# Side-chain changes in a minibinder for a DUF2471 domain-containing protein

The surface covered by this binder combined the face of a β-sheet with the loops around it. It belonged to a DUF2471 domain-containing protein from Pseudomonadota, of which the sequence below may be a single domain. The strands presented two arginines, an aspartate, a histidine and an alanine, while the loops mixed prolines, leucines and alanines with polar and acidic residues.

Target sequence: MQHLELCERILEHYGAAGRVAAETLQDALRLNFDNGVEMEVRYPLSDAYAIAWRWGEAELRIDTAPLHPELATFPNHLHRDDGSLAADPLTRIDAAPWDNLRAVIDAVLQAPLLET

Starting binder, 89 residues: SIDEMILAAMTEETEKIKATFIELAKSGDIPGLKKYIAGIEGFIPMLKQIIKDFEENGADPEIIAKLYKDLLFSYTILQESRDLLKKLQ

Co-folded model of the target and the binder:
């Protein structure tokens, strides 16, 4: 199961410093960040995923649902905390799942709302 | 096989969910959207149980992965439907 491999990689990469705690659920990984972010990762296939996180009342999500063909990064896209849609700035469908997940985790550790 | 027939049925339901969301988003039908959200909320636990049963019975990992893909899309459409309902209200 891809989630077990990703969970191992998260704990290996972030676990020693206590930056990110991770546990597996039936259909997801649940992550808790030292900055207060709570994240759920659903990554059943390399080209089908949803990475959702919450920081206080703010909720954001990157997912691959093919509902937004107008966006430059279709099918993957970002739901911002204000409810707006944007092209996905962090993941690529052709990247390895760990590379995509690490990019998202690093960005969210730095800036939970992805403000640059 | 029976497992492949069950997978096909679950994928068909997920495609119907997607198609109905698209139609409801066009019409802005609030009562219809509320009913559909409730339907998805009922479907997700059923699909999670089917996957659990397949895992316990040692079903083909590729079939199980495709069932998890259907679960992901159902979850995503549920979230999109809730966001749409909030916007219309």
């Amino acid at each position: 199961m891809q989630h077990l491999e990703l969970c191992e990689r998260i704990l290996e990469h972030y676990g020693a410093a206590g930056r990110v705690a991770a546990e597996t659920l039936q259909d997801a990984l649940r992550l808790n960040f030292d900055n207060g972010v709570e994240m759920e990762v659903r990554y059943p296939l390399s080209d089908a995923y949803a990475i959702a996180w919450r920081w206080g009342e703010a909720e954001l999500r990157i997912d691959t649902a093919p509902l937004h063909p107008e966006l430059a990064t279709f099918p993957n896209h970002l739901h911002r905390d204000d409810g707006s849609l944007a092209a996905d700035p962090l993941t690529r469908i052709d990247a390895a799942p760990w590379d995509n997940l690490r990019a998202v985790i690093d960005a969210v550790l730095q800036a939970p709302l992805l403000e640059t | 096989s029976i497992d492949e027939m069950i997978l096909a049925a679950m994928t068909e339901e997920t495609e119907k969910i997607k198609a109905t969301f698209i139609e409801l988003a066009k019409s802005g039908d609030i009562p219809g959207l509320k009913k559909y959200i409730a339907g998805i909320e009922g479907f997700i636990p059923m699909l999670k149980q089917i996957i659990k049963d397949f895992e316990e019975n040692g079903a083909d990992p590729e079939i199980i992965a495709k069932l998890y893909k259907d679960l992901l899309f159902s979850y995503t459409i549920l979230q999109e439907s809730r966001d749409l309902l909030k916007k219309l209200q």

All structures and binding outcomes described here were computed, and none was measured.

The starting binder laid its third helix across the site, from the target's Gln26 and Asp27, past Arg42 and Ala50, to Arg61 and the loop holding Ala65, Pro66 and Leu67. Its first helix also reached that loop. Each mutant was compared with the template, meaning the best design up to that point.

## 1. Glu80 to Asp

Shortening Glu80 to Asp, on helix 3, gave a better predicted binder. The glutamate had formed a salt bridge with the target's Arg61, touched Leu67 and hydrogen-bonded to His68 and His79. Aspartate kept the salt bridge without those other contacts, and it still lay near the like charge of the target's Asp63. The binder's Thr76 now met Asp63, so the shorter acid may have let the helix settle more comfortably, although the contacts alone did not explain the gain. This mutant became the template.

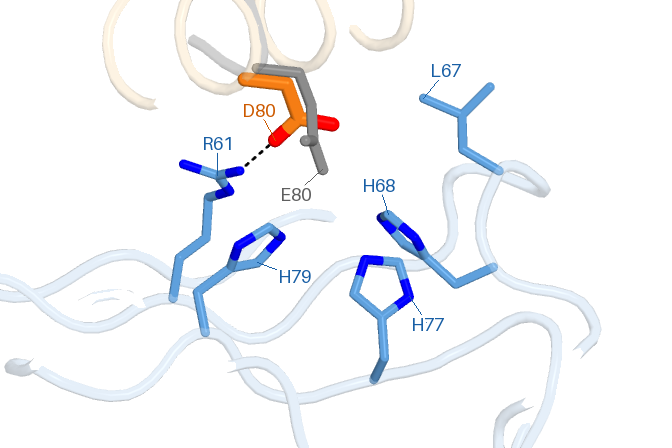
Glu80 to Asp, with the old side chain in gray, the new one in orange, and the target's Arg61, Leu67, His68, His77 and His79 in blue. Only one of the repeated predictions is pictured each time, with dashes for its possible hydrogen bonds; some don't hold up in repeat predictions, and the text doesn't count them.

## 2. Thr76 to Leu

Changing Thr76 to Leu, one turn earlier on the helix, also made a better predicted binder. Threonine had rested against the target's Asp63 and Ala65, and leucine extended that reach to Ala50 and Arg61. An alanine leaves room above a strand, which the larger nonpolar side chain probably filled. Elsewhere the binder picked up contacts with the target's Leu45, Ala48 and Pro66, while its Lys48 and Tyr68 lost their hydrogen bonds to Gln26. Leu76 was carried forward.

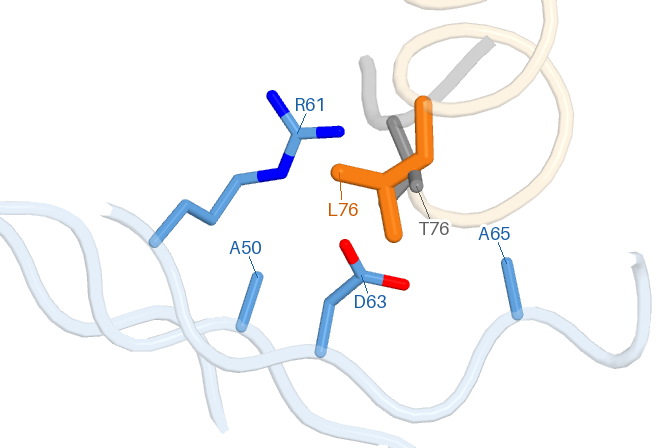
Thr76 to Leu, shown with the target's Ala50, Arg61, Asp63 and Ala65.

## 3. Leu72 to Glu

With Leu72 changed to Glu on helix 3, the design was a far poorer predicted binder. Leucine had nestled among the target's Arg42, Pro44, Tyr49 and Ala50. Glutamate stayed against Pro44 and formed a salt bridge with Arg42, but lost Tyr49 and Ala50. Another salt bridge appeared between the binder's Lys69 and the target's Asp47. These ion pairs apparently could not repay the loss of nonpolar packing and the cost of drawing a carboxylate out of water. The template kept Leu72.

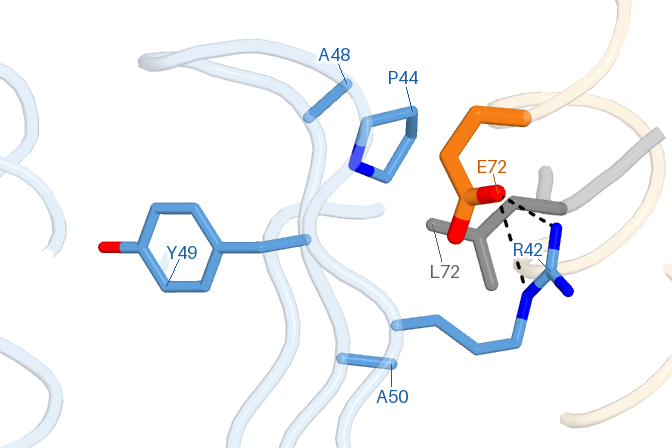
Leu72 to Glu, among the target's Arg42, Pro44, Ala48, Tyr49 and Ala50.

## 4. Phe73 to Trp

Enlarging the neighbouring Phe73 to Trp produced a poorer predicted binder. The phenyl ring had spanned two target loops, touching Ala48 in one and Thr64, Ala65 and Pro66 in the other. Tryptophan held only Ala65 and Pro66. Despite some new contacts earlier in the helix, the binder's Leu72 lost the target's Ala50, and its Ile77 and Asp80 lost Leu67. The bulkier ring probably shifted the helix, and the change was dropped.

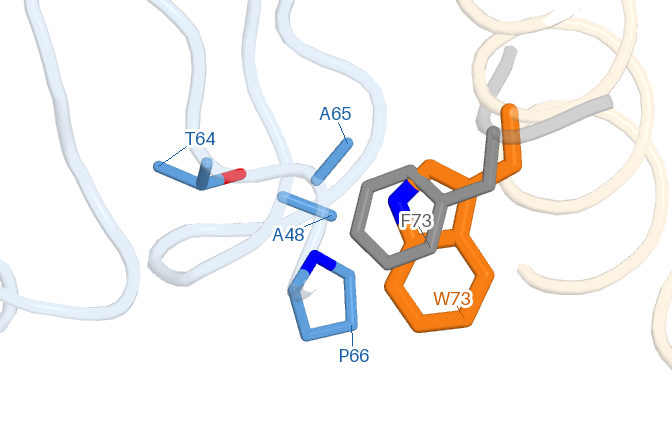
Phe73 to Trp, beside the target's Ala48, Thr64, Ala65 and Pro66.

## 5. Lys69 to Asp

The change of Lys69 to Asp reversed a charge on helix 3 and left a poorer predicted binder. Lysine had lain against the target's Leu45 and Ala48, whereas aspartate reached only Leu45. The binder's Ala65, Leu72 and Phe73 also lost some packing, although its Tyr68 regained the target's Gln26. Lysine has a long hydrocarbon stem that can serve as a nonpolar surface. Aspartate lacks this, and its charge may also have been unwelcome near the target's Asp47. Lys69 stayed.

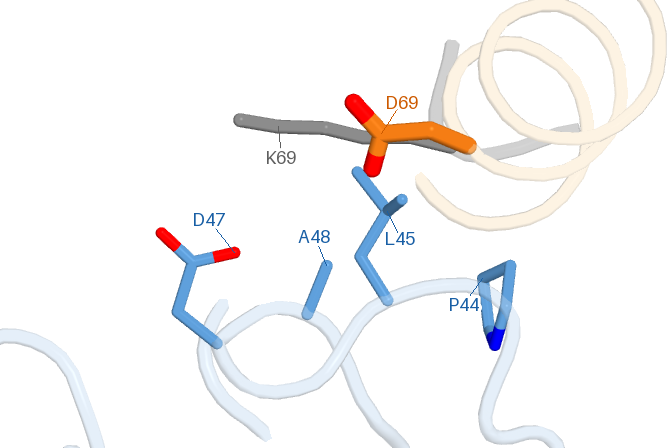
Lys69 to Asp, with the target's Pro44, Leu45, Asp47 and Ala48.

## 6. Leu72 to Arg

A far poorer predicted binder resulted from changing Leu72 to Arg. The mutant could not be placed reliably on the target, so there were no new contacts to interpret. A plausible explanation was that a long, positive side chain fitted badly into leucine's place by the target's Pro44, Tyr49 and Ala50, next to the equally positive Arg42. Charges of both signs had now fared badly here, and leucine was retained.

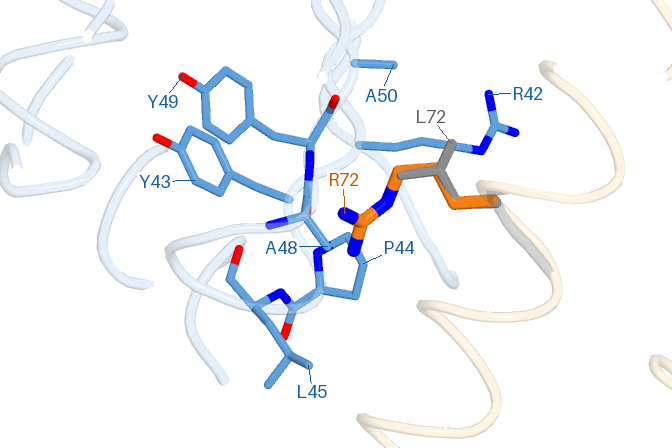
Leu72 to Arg, laid onto the earlier design's pose, with target residues including Arg42, Pro44, Tyr49 and Ala50.

## 7. Ile77 to Phe

Changing Ile77 to Phe on helix 3 yielded a comparable predicted binder. Both side chains leaned on the target's Leu67, and the ring found no further partner. Either nonpolar group seemed able to cover this part of the loop, so the template kept isoleucine.

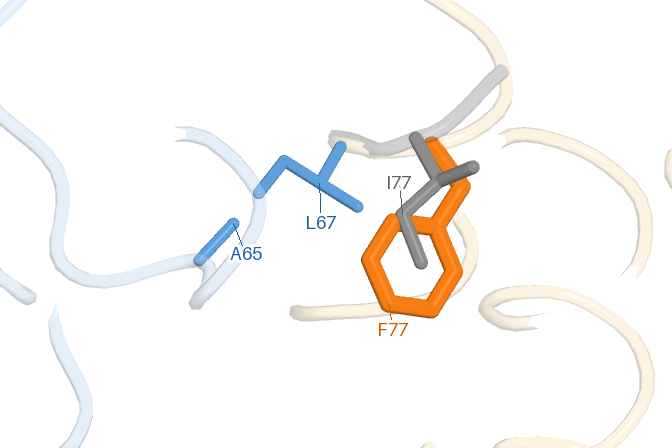
Ile77 to Phe, near the target's Ala65 and Leu67.

## 8. Lys18 to Phe

On helix 1, the change of Lys18 to Phe left predicted binding about the same. Phenylalanine touched the target's Pro66 and Leu67, just as lysine had. Both are nonpolar, but an aromatic ring apparently offered them no net advantage over the lysine stem. The change was not kept.

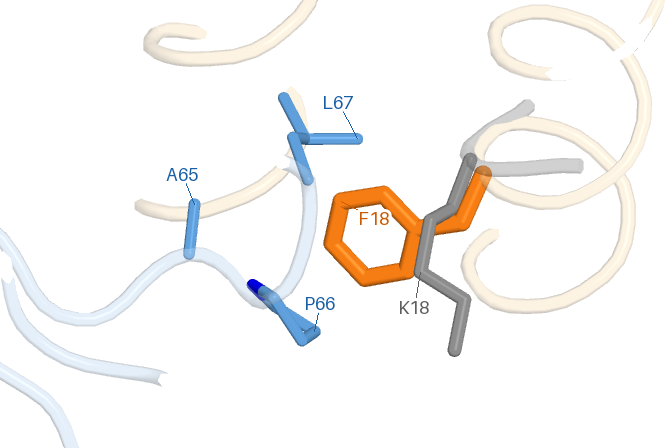
Lys18 to Phe, alongside the target's Ala65, Pro66 and Leu67.

## 9. Asp80 to His

The mutant with Asp80 changed to His was a poorer predicted binder. In the current template, aspartate paired with the target's Arg61 and had also come to touch Leu67 and hydrogen-bond to His68. Histidine met Leu67, His68 and His79 and hydrogen-bonded to both histidines, but gave up the salt bridge. Together with the glutamate comparison, this suggested that a short acid facing Arg61 mattered more than extra contact with the histidines. Asp80 remained.

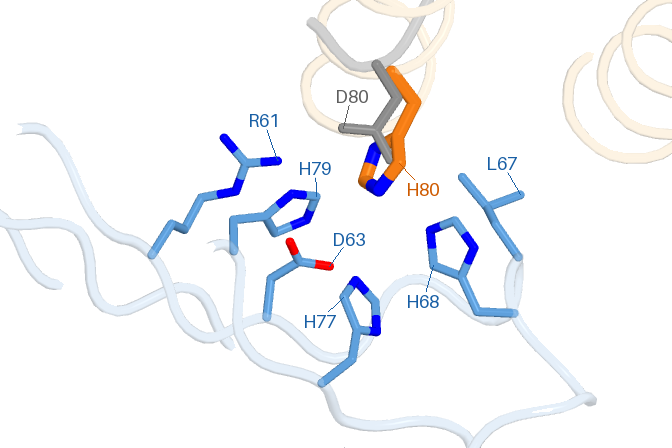
Asp80 to His, with the target's Arg61, Asp63, Leu67, His68, His77 and His79.

## 10. Leu76 to Tyr

Changing Leu76 to Tyr made the design a far poorer predicted binder. Leucine had contacted the target's Ala50, Arg61, Asp63 and Ala65, and tyrosine kept only Ala50 and Arg61. Although growth from threonine to leucine had helped, a long, rigid ring with a polar tip probably did not fit the same space. The template was left as it was.

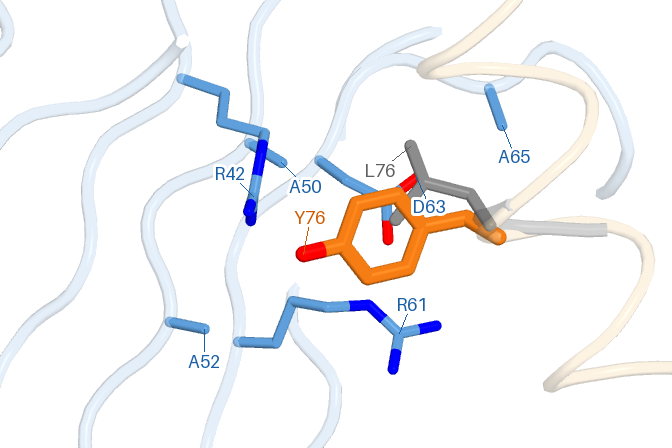
Leu76 to Tyr, shown with the target's Arg42, Ala50, Ala52, Arg61, Asp63 and Ala65.

## 11. Lys18 to Ile

When Lys18 was changed to Ile, the result was a better predicted binder. The target partners were still Pro66 and Leu67, so the contacts did not reveal why. Because phenylalanine had made little difference here, simply replacing the charge with something nonpolar seemed insufficient. The compact, branched shape of isoleucine may have matched the loop more closely. Ile18 joined the template.

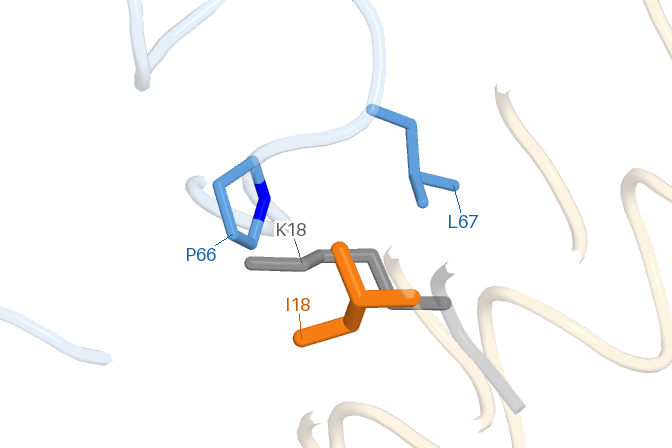
Lys18 to Ile, next to the target's Pro66 and Leu67.

## 12. Leu76 to Lys

The change of Leu76 to Lys gave a far poorer predicted binder. Lysine reached the same target residues as leucine, namely Ala50, Arg61, Asp63 and Ala65, but brought a positive charge close to Arg61. Repulsion and partial burial of that charge probably outweighed any attraction to Asp63, as well as a new salt bridge from the binder's Lys69 to the target's Asp47. Having the same neighbours did not make two side chains equivalent. Leu76 was kept.

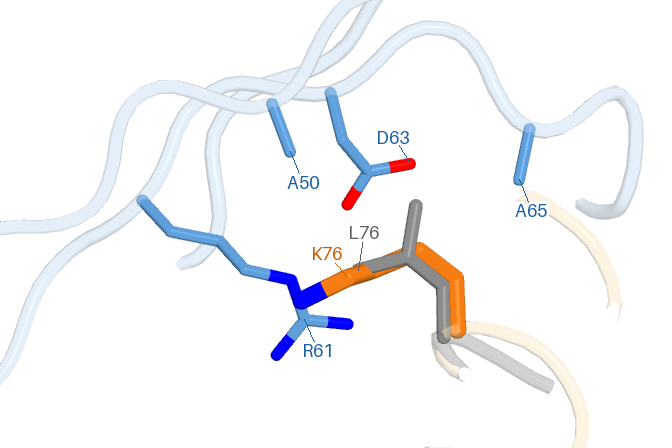
Leu76 to Lys, among the target's Ala50, Arg61, Asp63 and Ala65.

## 13. Phe21 to Tyr

Changing Phe21 to Tyr on helix 1 made neither a better nor a poorer predicted binder. Each ring rested on the target's Leu67, and the added hydroxyl formed no hydrogen bond with the target. The shared ring presumably supplied the contact in both cases. Phenylalanine stayed in the template.

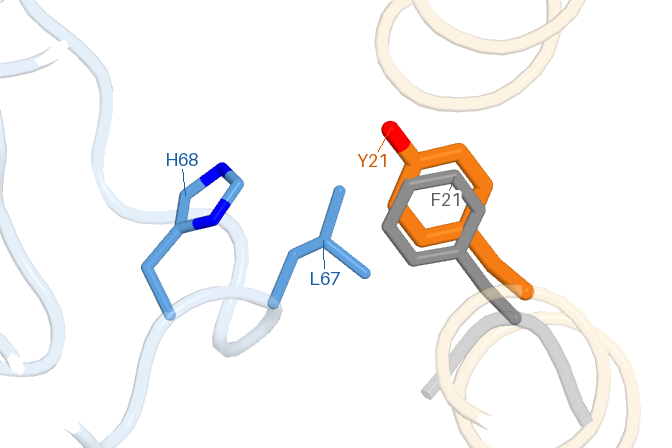
Phe21 to Tyr, beside the target's Leu67 and His68.

## 14. Gln79 to Glu

An essentially equal predicted binder came from changing Gln79 to Glu on helix 3. Glutamine's hydrogen bond to the target's Arg61 became a salt bridge. That arginine already had a partner in the binder's Asp80, so a second acid may have added too little attraction to exceed the cost of shedding water. The change was not carried forward.

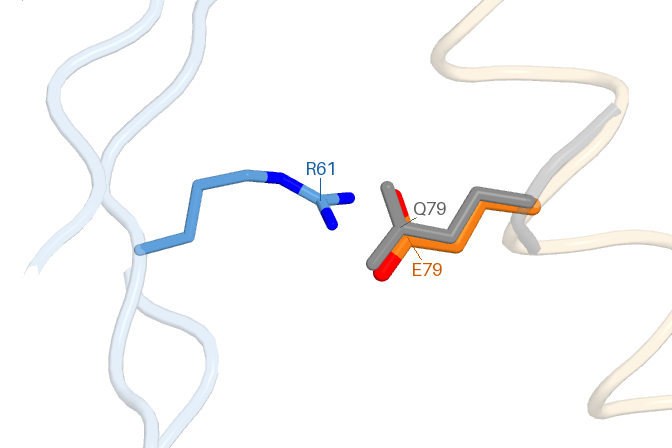
Gln79 to Glu, with the target's Arg61.

## 15. Tyr75 to Asp

With Tyr75 changed to Asp on helix 3, the mutant was a better predicted binder. Tyrosine had touched the target's Arg42 in the starting design, but had no consistent partner in the current template. Aspartate formed a salt bridge with Arg42, while the binder's Asp80 lost contact with Leu67. Glutamate at position 72 had paired with the same arginine at the expense of the leucine there, and position 75 probably suited an acid because it left that leucine in place. Asp75 entered the template.

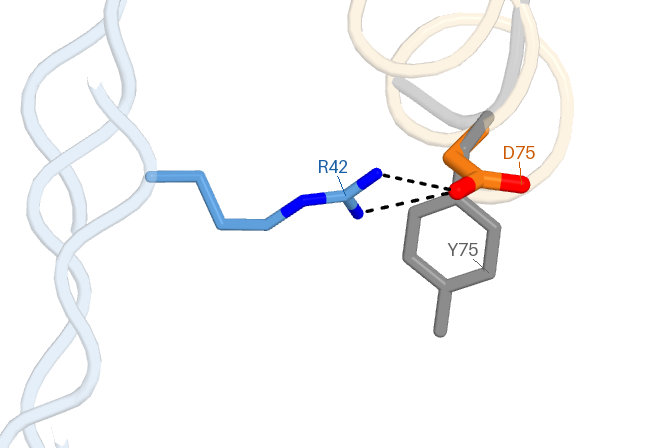
Tyr75 to Asp, with the target's Arg42.

## 16. Lys69 to Met

Changing Lys69 to Met gave a predicted binder on a par with the template. Methionine lay against the target's Leu45 and Ala48, as lysine had. Since a long, neutral side chain was tolerated and the short, acidic aspartate had done worse, reach appeared to matter more than positive charge. The template kept lysine.

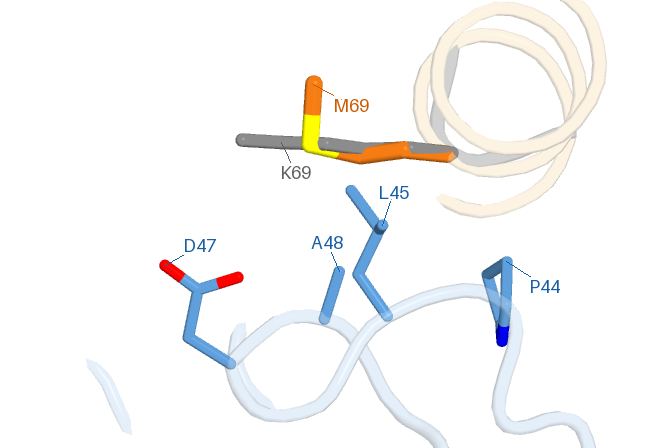
Lys69 to Met, near the target's Pro44, Leu45, Asp47 and Ala48.

## The best design and what this target wanted

The best design was mutant 15, a far better predicted binder than the start. It carried Lys18 to Ile, Tyr75 to Asp, Thr76 to Leu and Glu80 to Asp, and its interface was modelled with confidence.

Final binder sequence: SIDEMILAAMTEETEKIIATFIELAKSGDIPGLKKYIAGIEGFIPMLKQIIKDFEENGADPEIIAKLYKDLLFSDLILQDSRDLLKKLQ

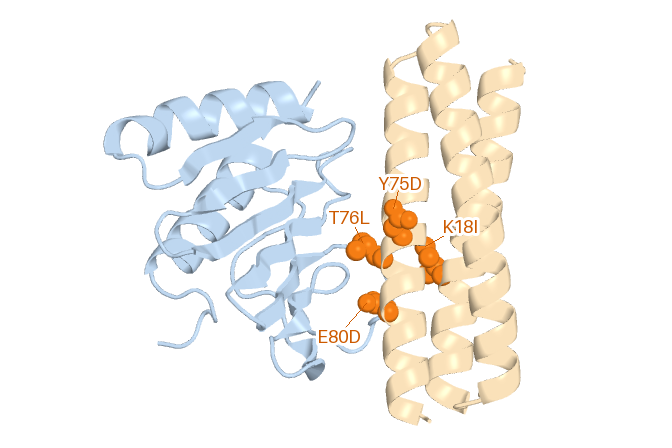
The whole final complex, with the target in pale blue, the binder in pale orange and the side chains that differ from the start as orange spheres.

The predictions favored a closely fitted nonpolar centre on helix 3. Leu72 sat against the target's Arg42, Pro44 and Tyr49, Phe73 spanned two loops, and Leu76 covered Ala50, Arg61 and Asp63. Short acids were preferred beside this centre, with Asp75 facing the target's Arg42 and Asp80 facing Arg61.

Around the target's Pro66 and Leu67, the predictions favored isoleucine at binder position 18 and accepted Phe or Tyr at 21 and Ile or Phe at 77. Elsewhere, position 69 did best with a long side chain, Lys or Met, and position 79 took Gln or Glu about equally well.

The largest predicted penalties came from charges at 72 or 76 and from tyrosine at 76. Tryptophan at 73, aspartate at 69 and histidine at 80 were also changes to avoid. Overall, the predictions favored pairing the target's arginines from the edges of the interface while preserving the nonpolar packing between them.